# Tuning a nanobody against an exonuclease V subunit

How does a small protein grip a surface that mixes greasy patches, charged side chains and exposed backbone? That is the problem posed by this site on an exonuclease V subunit from Gammaproteobacteria, spread across helices, loops and a strand. Every structure here, and every rise, fall or tie in rank, is a computational estimate rather than a measurement.

Target (possibly a single domain): MAQDLIPRLDIEAVGVGEAAEALTMTPHHFPRGASPGTFLHSLFEELDFTQPVNPQWVQEKLELSGFETRWEPMLTRWLDSVLHVALNETGVSLSMLTEREKQVEMEFYLPIVQPLTAGELDALIRRYDPLSAGCPALDFMQVRGMLKGFIDLVFRYEGRYYLLDYKSNWLGEDSAAYTQTAMAAAMQAHRYDLQYQLYTLALHRYLRHRMTNYDYERHFGGVIYLFLRGVDSERPQQGIFTTRPAAALINQLDDMFAGEMSEVAQ

Starting nanobody: QVQLVESGGGLVQAGGSLRLSCAASGSIGIILIMGWYRQAPGKQRDFLAVISIGGGTNYADSVKGRFTISRDNAKNTAYLQMNSLKVEDTAVYYCAALLSGYINYDYWGQGTQVTVSS

Modelled complex:
Amino acid sequence: MAQDLIPRLDIEAVGVGEAAEALTMTPHHFPRGASPGTFLHSLFEELDFTQPVNPQWVQEKLELSGFETRWEPMLTRWLDSVLHVALNETGVSLSMLTEREKQVEMEFYLPIVQPLTAGELDALIRRYDPLSAGCPALDFMQVRGMLKGFIDLVFRYEGRYYLLDYKSNWLGEDSAAYTQTAMAAAMQAHRYDLQYQLYTLALHRYLRHRMTNYDYERHFGGVIYLFLRGVDSERPQQGIFTTRPAAALINQLDDMFAGEMSEVAQ
Amino acid sequence: QVQLVESGGGLVQAGGSLRLSCAASGSIGIILIMGWYRQAPGKQRDFLAVISIGGGTNYADSVKGRFTISRDNAKNTAYLQMNSLKVEDTAVYYCAALLSGYINYDYWGQGTQVTVSS
């Protein structure tokens, strides 16, 4: 095995410090934490998805962010493979998206007109979303005012809009660890179900405002979570978690945030 | 192509027990989560219990201690054991499942009637 310091015929001949050569150069072994996560995310914010990944640019990004440039060959190949993986059954890949078809870092604003408790929100989403029903309880007191945030990527393909989120979560030593089961557990543990439900509401409101004859079932294609370290073009659905919230859930979240649900429920 | 079929509903006296089954059939991949819901006449559908493929469970407060969810992954089947039944447990009981696919999608059964008589 290339990570063994010997036996024999594989790695024992190394002249570089054995510790330095023990690290396998894969996305799974790229440094972990907030700073490396921000770095990986920034690559997708800046890339032209339609062009080959430029190795010199990758090297410059590594240097400016304080990472070793020996990562460049792996990152260049990996970024290219992520850009070309089929994201869902339509066959769409990031590499097919021009500037006209996408919005990077889409800012959204969700006013909460009346005080909203964790219990009210959690009960609603558990009623409609089996993934949410298995999550730990939401644990905030009350919120009112404004939720503001950014959707990593919104894109249009064949008349439907998608939202996509990049995740740098480490689920294991190689892409085999990034199964649908493991990703679902990570979604639940971090309450990413709430994240995609709120992002979907934000996009729903945006599209309803901008489009004549907007229809959720016709124009919303779903949610895509890319677990970046685990994306593998040769293992379908590894590192890619997709879902699509029920329209009924989004409609009731819309009413709840506008204050109408609490008045009707009384 | 995917179908969830509930069975085991019927009439039972208060204090009694009943076991519901939900079998998934069709072009089934991995079933990430299976769950049970119910809807009484004139009310919204209520969450009861879910079980993940790994065996983790979650229950609504109203049924904790009386209802137990389980699953047989080899048979793609979930079960709901209902003990100490009350008249207010009368409802149509629905199975739901989150299936893995190019889009992870939830499917719902047609429901089975449970009637608890006093």
């Amino acid at each position: 095995m290339a990570q063994d310091l010997i036996p024999r015929l594989d790695i024992e001949a190394v002249g570089v410090g054995e510790a330095a050569e023990a690290l396998t150069m894969t996305p799974h072994h790229f440094p972990r934490g907030a700073s490396p996560g921000t770095f990986l995310h920034s690559l997708f914010e800046e890339l032209d998805f339609t062009q080959p990944v430029n190795p010199q640019w990758v090297q410059e990004k590594l240097e400016l962010s304080g990472f070793e440039t020996r990562w460049e060959p792996m990152l260049t190949r990996w970024l290219d493979s992520v850009l070309h993986v089929a994201l869902n059954e339509t066959g769409v890949s990031l590499s097919m998206l021009t500037e006209r078809e996408k919005q990077v870092e889409m800012e959204f604003y969700l006013p909460i007109v009346q005080p909203l408790t964790a219990g009210e929100l959690d009960a609603l989403i558990r009623r409609y979303d089996p993934l949410s029903a298995g999550c730990p309880a939401l644990d905030f007191m009350q919120v009112r005012g404004m939720l503001k945030g950014f959707i990593d990527l919104v894109f249009r393909y064949e008349g439907r809009y998608y939202l996509l989120d990049y995740k740098s979560n480490w689920l294991g030593e190689d892409s085999a660890a990034y199964t649908q089961t493991a990703m679902a557990a990570a979604m639940q543990a971090h309450r990413y179900d709430l994240q995609y439900q709120l992002y979907t509401l934000a996009l729903h409101r945006y599209l309803r405002h901008r489009m004549t004859n907007y229809d959720y079932e016709r124009h919303f294609g779903g949610v895509i979570y890319l677990f970046l370290r685990g994306v593998d073009s040769e293992r379908p659905q590894q590192g890619i978690f997709t879902t699509r919230p029920a329209a009924a859930l989004i409609n009731q979240l819309d009413d709840m945030f506008a204050g109408e649900m609490s008045e009707v429920a009384q | 192509q995917v179908q969830l079929v509930e069975s085991g509903g019927g009439l039972v006296q208060a204090g009694g027990s009943l076991r519901l089954s939900c079998a998934a059939s069709g072009s089934i991949g991995i079933i990430l989560i299976m769950g049970w819901y119910r809807q009484a006449p004139g009310k919204q559908r209520d969450f009861l219990a879910v079980i993940s493929i790994g065996g983790g469970t979650n229950y609504a407060d109203s049924v904790k201690g009386r209802f137990t969810i389980s699953r047989d992954n080899a048979k793609n089947t979930a079960y709901l054991q209902m003990n100490s039944l009350k008249v207010e447990d009368t409802a149509v009981y629905y199975c739901a499942a989150l299936l893995s696919g190019y889009i992870n999608y939830d499917y719902w059964g047609q429901g089975t009637q449970v009637t608890v008589s006093s």

Numbering runs sequentially along each chain, without an antibody scheme. The nanobody's framework and three binding loops, CDR1 to CDR3, all touch the target. Mutations are always in the nanobody, and target residues are marked as such. Each design is built on and compared with the parent, the best design so far.

1. What does Ile53Gln + Ser100Ala do? Prediction: the design ranks higher and becomes the parent. In CDR2, Ile53 packs against target Thr181, whereas Gln53 hydrogen-bonds to it, plausibly a better match for a hydroxyl-bearing neighbor. In CDR3, Ala100 rests on target Gln180 just as serine does. Nanobody Trp108 also gains contact with target Pro130. Neither mutation can take sole credit.

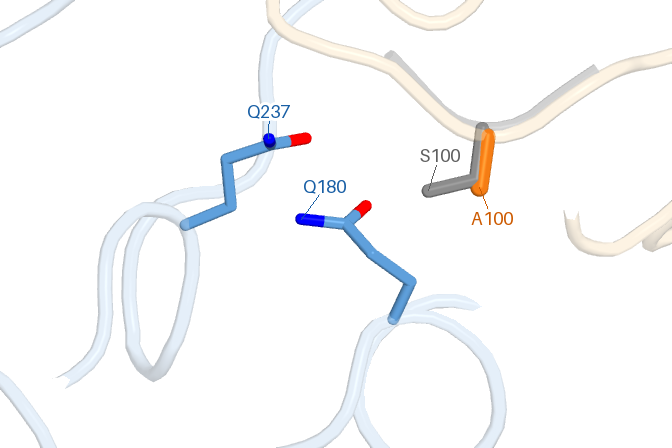
Ser100Ala beside target Gln180 and Gln237, with the old side chain in gray, the new one in orange and target residues in blue. Each close-up shows one of several predicted models, with close polar atoms joined by dashes; the discussion ignores those that don't recur across predictions.

2. How does Leu99Val + Tyr102Trp fare in CDR3? Prediction: it ranks higher, and both mutations carry forward. Position 99 has no lasting target contact either way. Tyr102 lies against target Asn88, Glu89 and Gln237, and tryptophan's larger ring extends that footprint to Ala86 and Leu87. The backbone keeps its hydrogen bond to target Thr242 but loses one to Gln237. Broader packing probably helps, even though nanobody Asp106 now sits near the like-charged target Asp129.

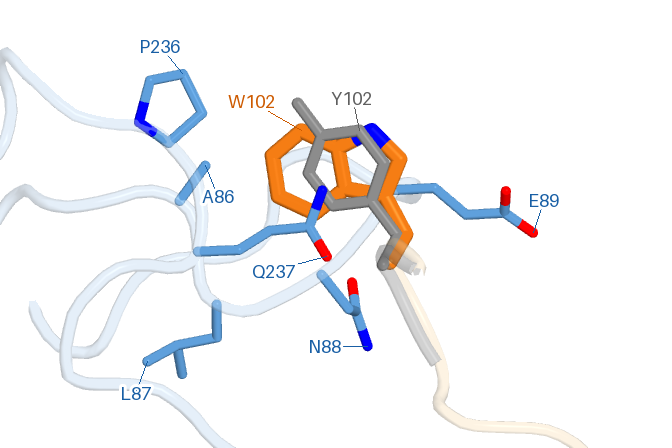
Tyr102Trp with target Ala86, Leu87, Asn88, Glu89, Pro236 and Gln237.

3. What about Leu32His + Asn104Gln? Prediction: the design ranks far lower, so the parent stays. No reliable bound arrangement emerges, leaving only the old contacts to interpret. Leu32, in CDR1, touches target Gln180 and Ala184. Asn104, in CDR3, hydrogen-bonds to target Gln180, Thr242 and Thr243, partly through its backbone. Glutamine's extra carbon could upset that network, though the more polar histidine may also be responsible.

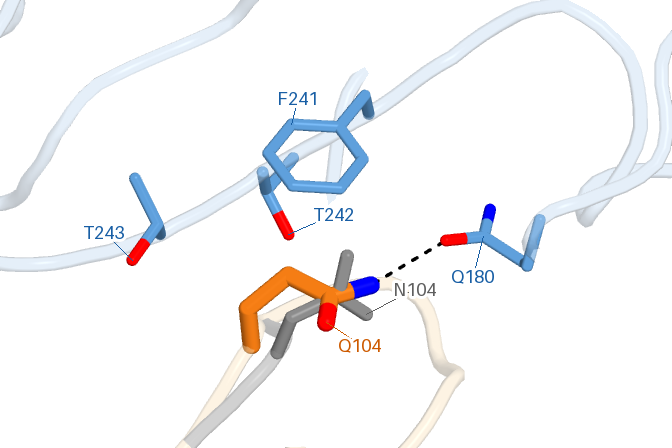
Asn104Gln with target Gln180, Phe241, Thr242 and Thr243.

4. Where does Asn58Gly + Gly101Leu land? Prediction: it ranks far lower, with no trustworthy model of the complex. Glycine removes the CDR2 side chain that hydrogen-bonds to the backbone of target Ala133. Gly101 only grazes target Gln237 and Thr242, and leucine there might crowd the interface or restrict how CDR3 bends.

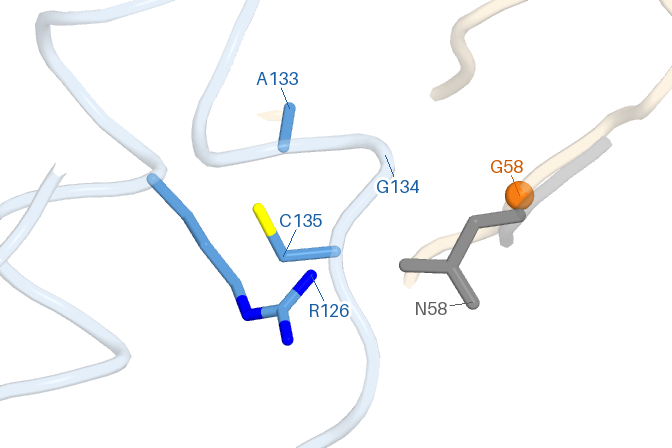
Asn58Gly with target Arg126, Ala133, Gly134 and Cys135.

5. What comes of Ile33Leu + Asp106Tyr? Prediction: this pair ranks far lower. In CDR1, Ile33 covers target Pro130 and Leu131, but leucine reaches only Leu131. In CDR3, Tyr106 removes the like-charge pairing, keeps contact with target Pro130 and hydrogen-bonds to target Asp129 and Tyr196. Framework Gln44 loses its contact with target Val264. Lost packing may outweigh the new bonds, but the contacts do not readily explain so large a drop.

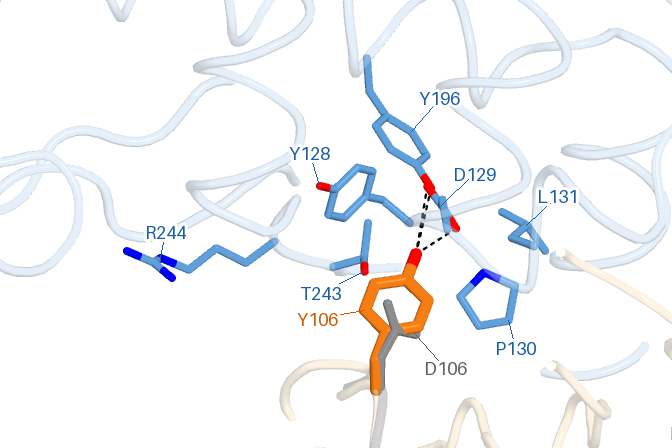
Asp106Tyr among target Tyr128, Asp129, Pro130, Leu131 and Tyr196.

6. How does Leu32Phe + Leu98Arg + Asn104Arg compare? Prediction: it ranks far lower, and its placement on the target is uncertain. Arginine replaces both Leu98, a CDR3 partner of the greasy target Leu131, and the compact hydrogen-bonder Asn104. Long, charged side chains seem ill suited to either job, and phenylalanine adds bulk where Leu32 meets target Gln180 and Ala184.

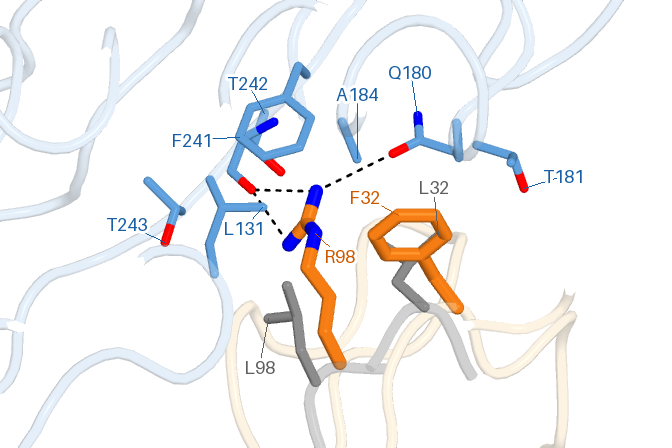
Leu32Phe and Leu98Arg with target Leu131, Gln180, Thr181 and Ala184.

7. What is the effect of Ile33Met + Ala100Gln? Prediction: the rank is lower. Met33 retains contact with target Pro130 and Leu131, while Gln100 stays against target Gln180 and adds a hydrogen bond to Gln237. These contacts do not explain the decline, although longer, more flexible side chains generally cost more to hold in place.

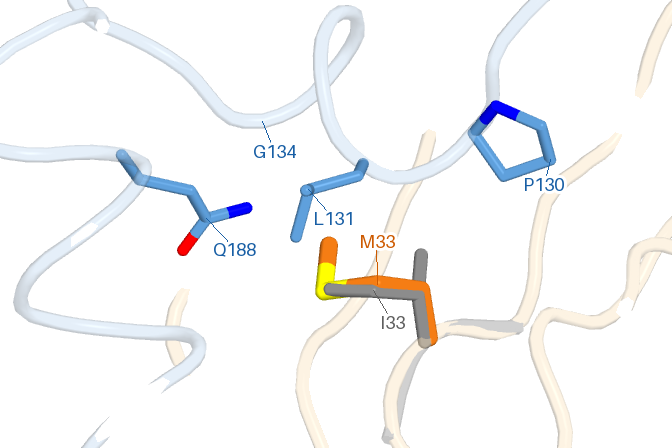
Ile33Met with target Pro130, Leu131, Gly134 and Gln188.

8. And Gln53Lys + Leu98Met + Ala100Leu? Prediction: the trio ranks far lower. Lys53 merely brushes target Thr181, giving up glutamine's hydrogen bond. Met98 and Leu100 keep their respective target partners, Leu131 and Gln180, but nanobody Leu32 loses contact with Gln180. The missing bond and crowding around Gln180 are both plausible causes.

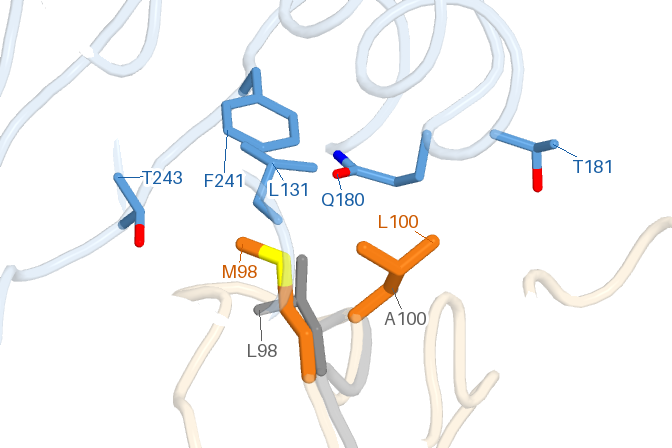
Leu98Met and Ala100Leu with target Leu131, Gln180 and Thr181.

9. What happens with Ala100Gln + Trp102Ser? Prediction: the design ranks far lower. Gln100 again bonds to target Gln237. Ser102 hydrogen-bonds to target Glu89 and keeps the backbone bond to Thr242, but gives up packing against Ala86, Leu87, Asn88 and Gln237. A small hydroxyl is probably poor compensation for a broad ring.

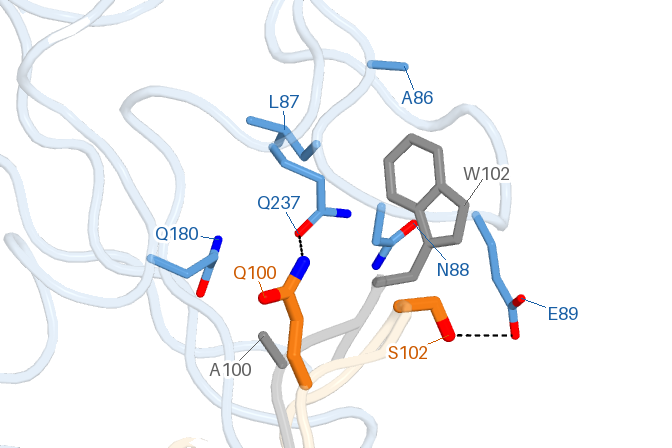
Trp102Ser and Ala100Gln with target Ala86 through Glu89, Gln180 and Gln237.

10. Where does Asn58Arg + Gly101Asn fall? Prediction: it ranks lower than the parent. Arg58 trades the bond to target Ala133 for bonds to the backbone of Gly134 and Cys135, and touches Pro136. It also brings positive charge near target Arg126, which may offset those gains. Asn101 makes a backbone hydrogen bond to target Gln237, and nanobody Asn104 adds one to Thr242, while nanobody Ile103 slips off target Thr243.

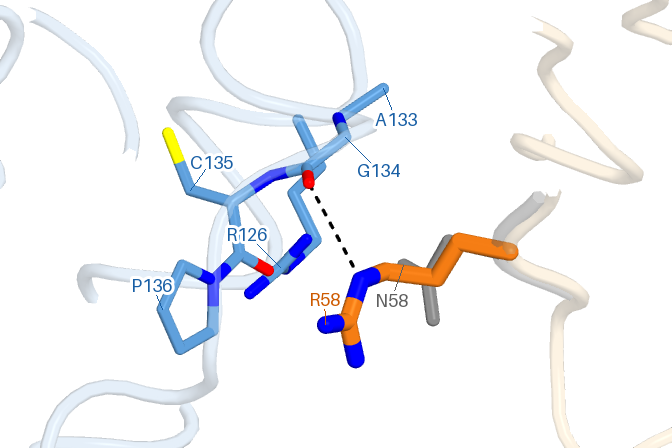
Asn58Arg with target Arg126 and Ala133 through Pro136.

11. How does Ile33Thr + Asn58Gly + Trp102Phe do? Prediction: it ranks far lower. Thr33 loses target Leu131 and only skims Pro130 and Gln188. Gly58 forfeits the bond to target Ala133. Phe102 keeps target Asn88 and Glu89 and picks up Pro236, but leaves Ala86, Leu87 and Gln237. Framework Tyr37 also loses its bond to the backbone of target Arg126. The interface appears to thin in several places at once.

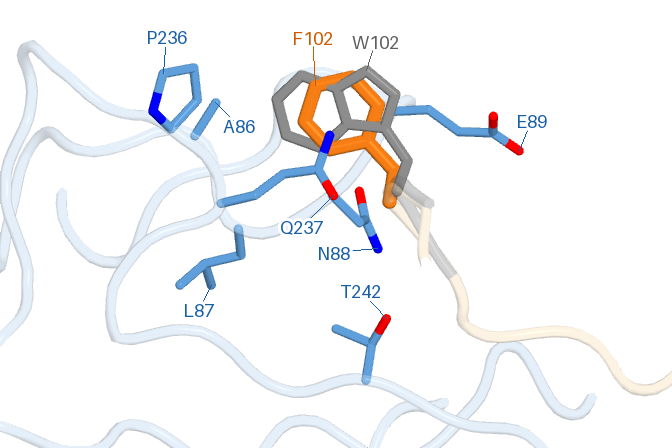
Trp102Phe with target Ala86 through Glu89, Pro236, Gln237 and Thr242.

12. What does Leu32Trp + Gly101Leu + Asp106Asn bring? Prediction: a far lower rank, without a dependable binding geometry. Asn106 would remove the charge beside target Asp129, but the other mutations add bulk near target Gln180 and Gln237. Both designs containing Leu101 lack a reliable complex, as do all three replacing Leu32, so either position could be responsible.

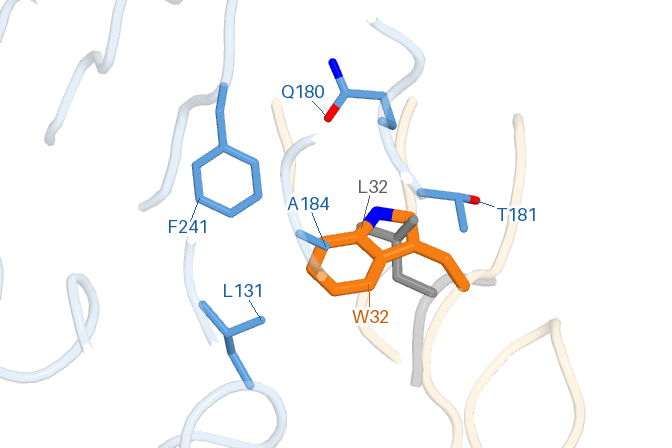
Leu32Trp with target Leu131, Gln180, Thr181, Ala184 and Phe241.

13. How does Trp102Tyr + Ile103Phe compare? Prediction: this design ranks lower. Tyr102 packs against only target Asn88 and Glu89 and loses its backbone bond to Thr242. Its CDR3 neighbor, now Phe103, shifts from target Thr243 to Thr242. Nanobody Asn104 swaps its backbone-to-backbone bond with target Thr242 for a different bond to that residue. Poorer packing and altered strand pairing may outweigh a new hydrogen bond from nanobody Tyr105 to target Glu89.

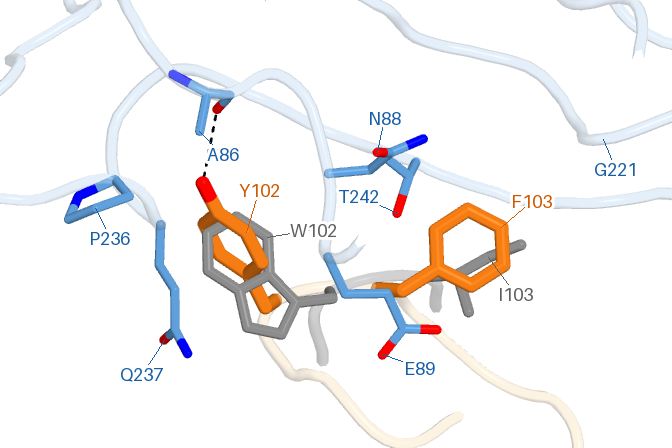
Trp102Tyr and Ile103Phe with target Ala86, Asn88, Glu89, Pro236, Gln237 and Thr242.

14. What about Ile33Thr + Asn58Ala + Leu98Ile? Prediction: the combination ranks lower. Thr33 holds target Pro130 but loses Leu131, while Ile98 touches both. Ala58 lightly contacts target Ala133 and Gly134, with no side-chain group to hydrogen-bond. Nanobody Asp106 is no longer close to target Asp129, but that relief apparently falls short of covering the losses.

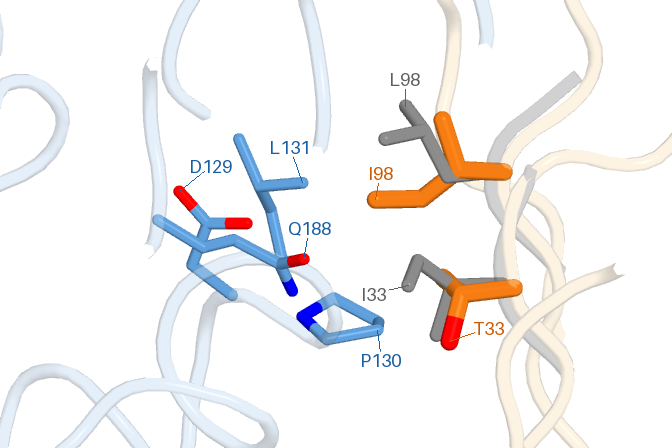
Ile33Thr and Leu98Ile with target Asp129, Pro130, Leu131 and Gln188.

15. What does Gly54Val + Gly56Asn + Asp106Thr do? Prediction: it ranks higher and becomes the parent. Neither CDR2 glycine has a stable target contact; Val54 just grazes target Thr181, and Asn56 stays clear. Thr106 keeps the packing against target Pro130 without putting negative charge beside Asp129. That may help, as may a stiffer CDR2. Tyr106 and Asn106 also remove the charge, yet appear in much lower-ranking designs, so neutrality alone is no guarantee.

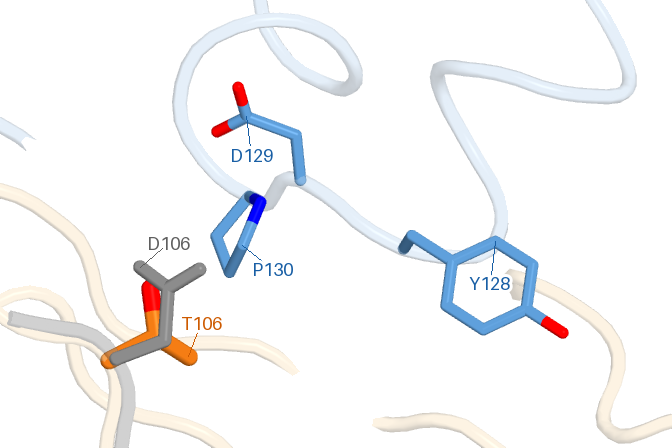
Asp106Thr with target Tyr128, Asp129 and Pro130.

Design 15 is the best overall. It carries Ile53Gln + Gly54Val + Gly56Asn + Leu99Val + Ser100Ala + Tyr102Trp + Asp106Thr, ranks far higher than the starting nanobody and has a confidently predicted interface.

Final nanobody: QVQLVESGGGLVQAGGSLRLSCAASGSIGIILIMGWYRQAPGKQRDFLAVISQVGNTNYADSVKGRFTISRDNAKNTAYLQMNSLKVEDTAVYYCAALVAGWINYTYWGQGTQVTVSS

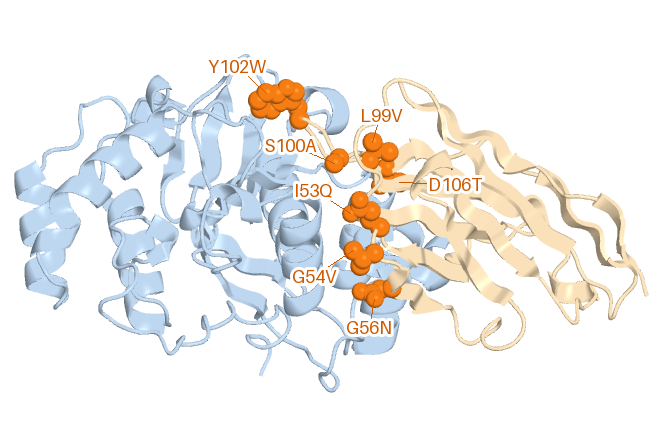
The whole final complex, with the target in pale blue, the nanobody in pale orange and side chains that differ from the start as orange spheres.

So what does this target want? Mutations always come in groups here, so preferences at single positions are inferences. The predictions favor a CDR3 that lies along the target's Phe241 to Arg244 stretch, with Ile103 packing against it and compact Asn104 bonding to both Thr242 and Gln180. They favor broad Trp102 over the target's Ala86 to Glu89 loop, small residues at nanobody positions 100 and 101, and neutral, modest-sized Thr106 on target Pro130.

Elsewhere, they favor branched hydrophobic side chains: Ile33 and Leu98 on the target's Pro130 and Leu131 patch, and Leu32 against target Gln180 and Thr181. Neutral amides suit CDR2, with Gln53 bonding to target Thr181 and Asn58 to the backbone of target Ala133. Framework Tyr37, Gln44, Arg45 and Phe47 supply further contacts around target Arg126, Arg127 and Ala133.

The predictions argue against rings at nanobody position 32, bulk at 100 or 101, longer side chains at 104, smaller ones at 33, 58 or 102, and like charges beside target Arg126 or Asp129. They do not favor giving up established packing for an extra hydrogen bond.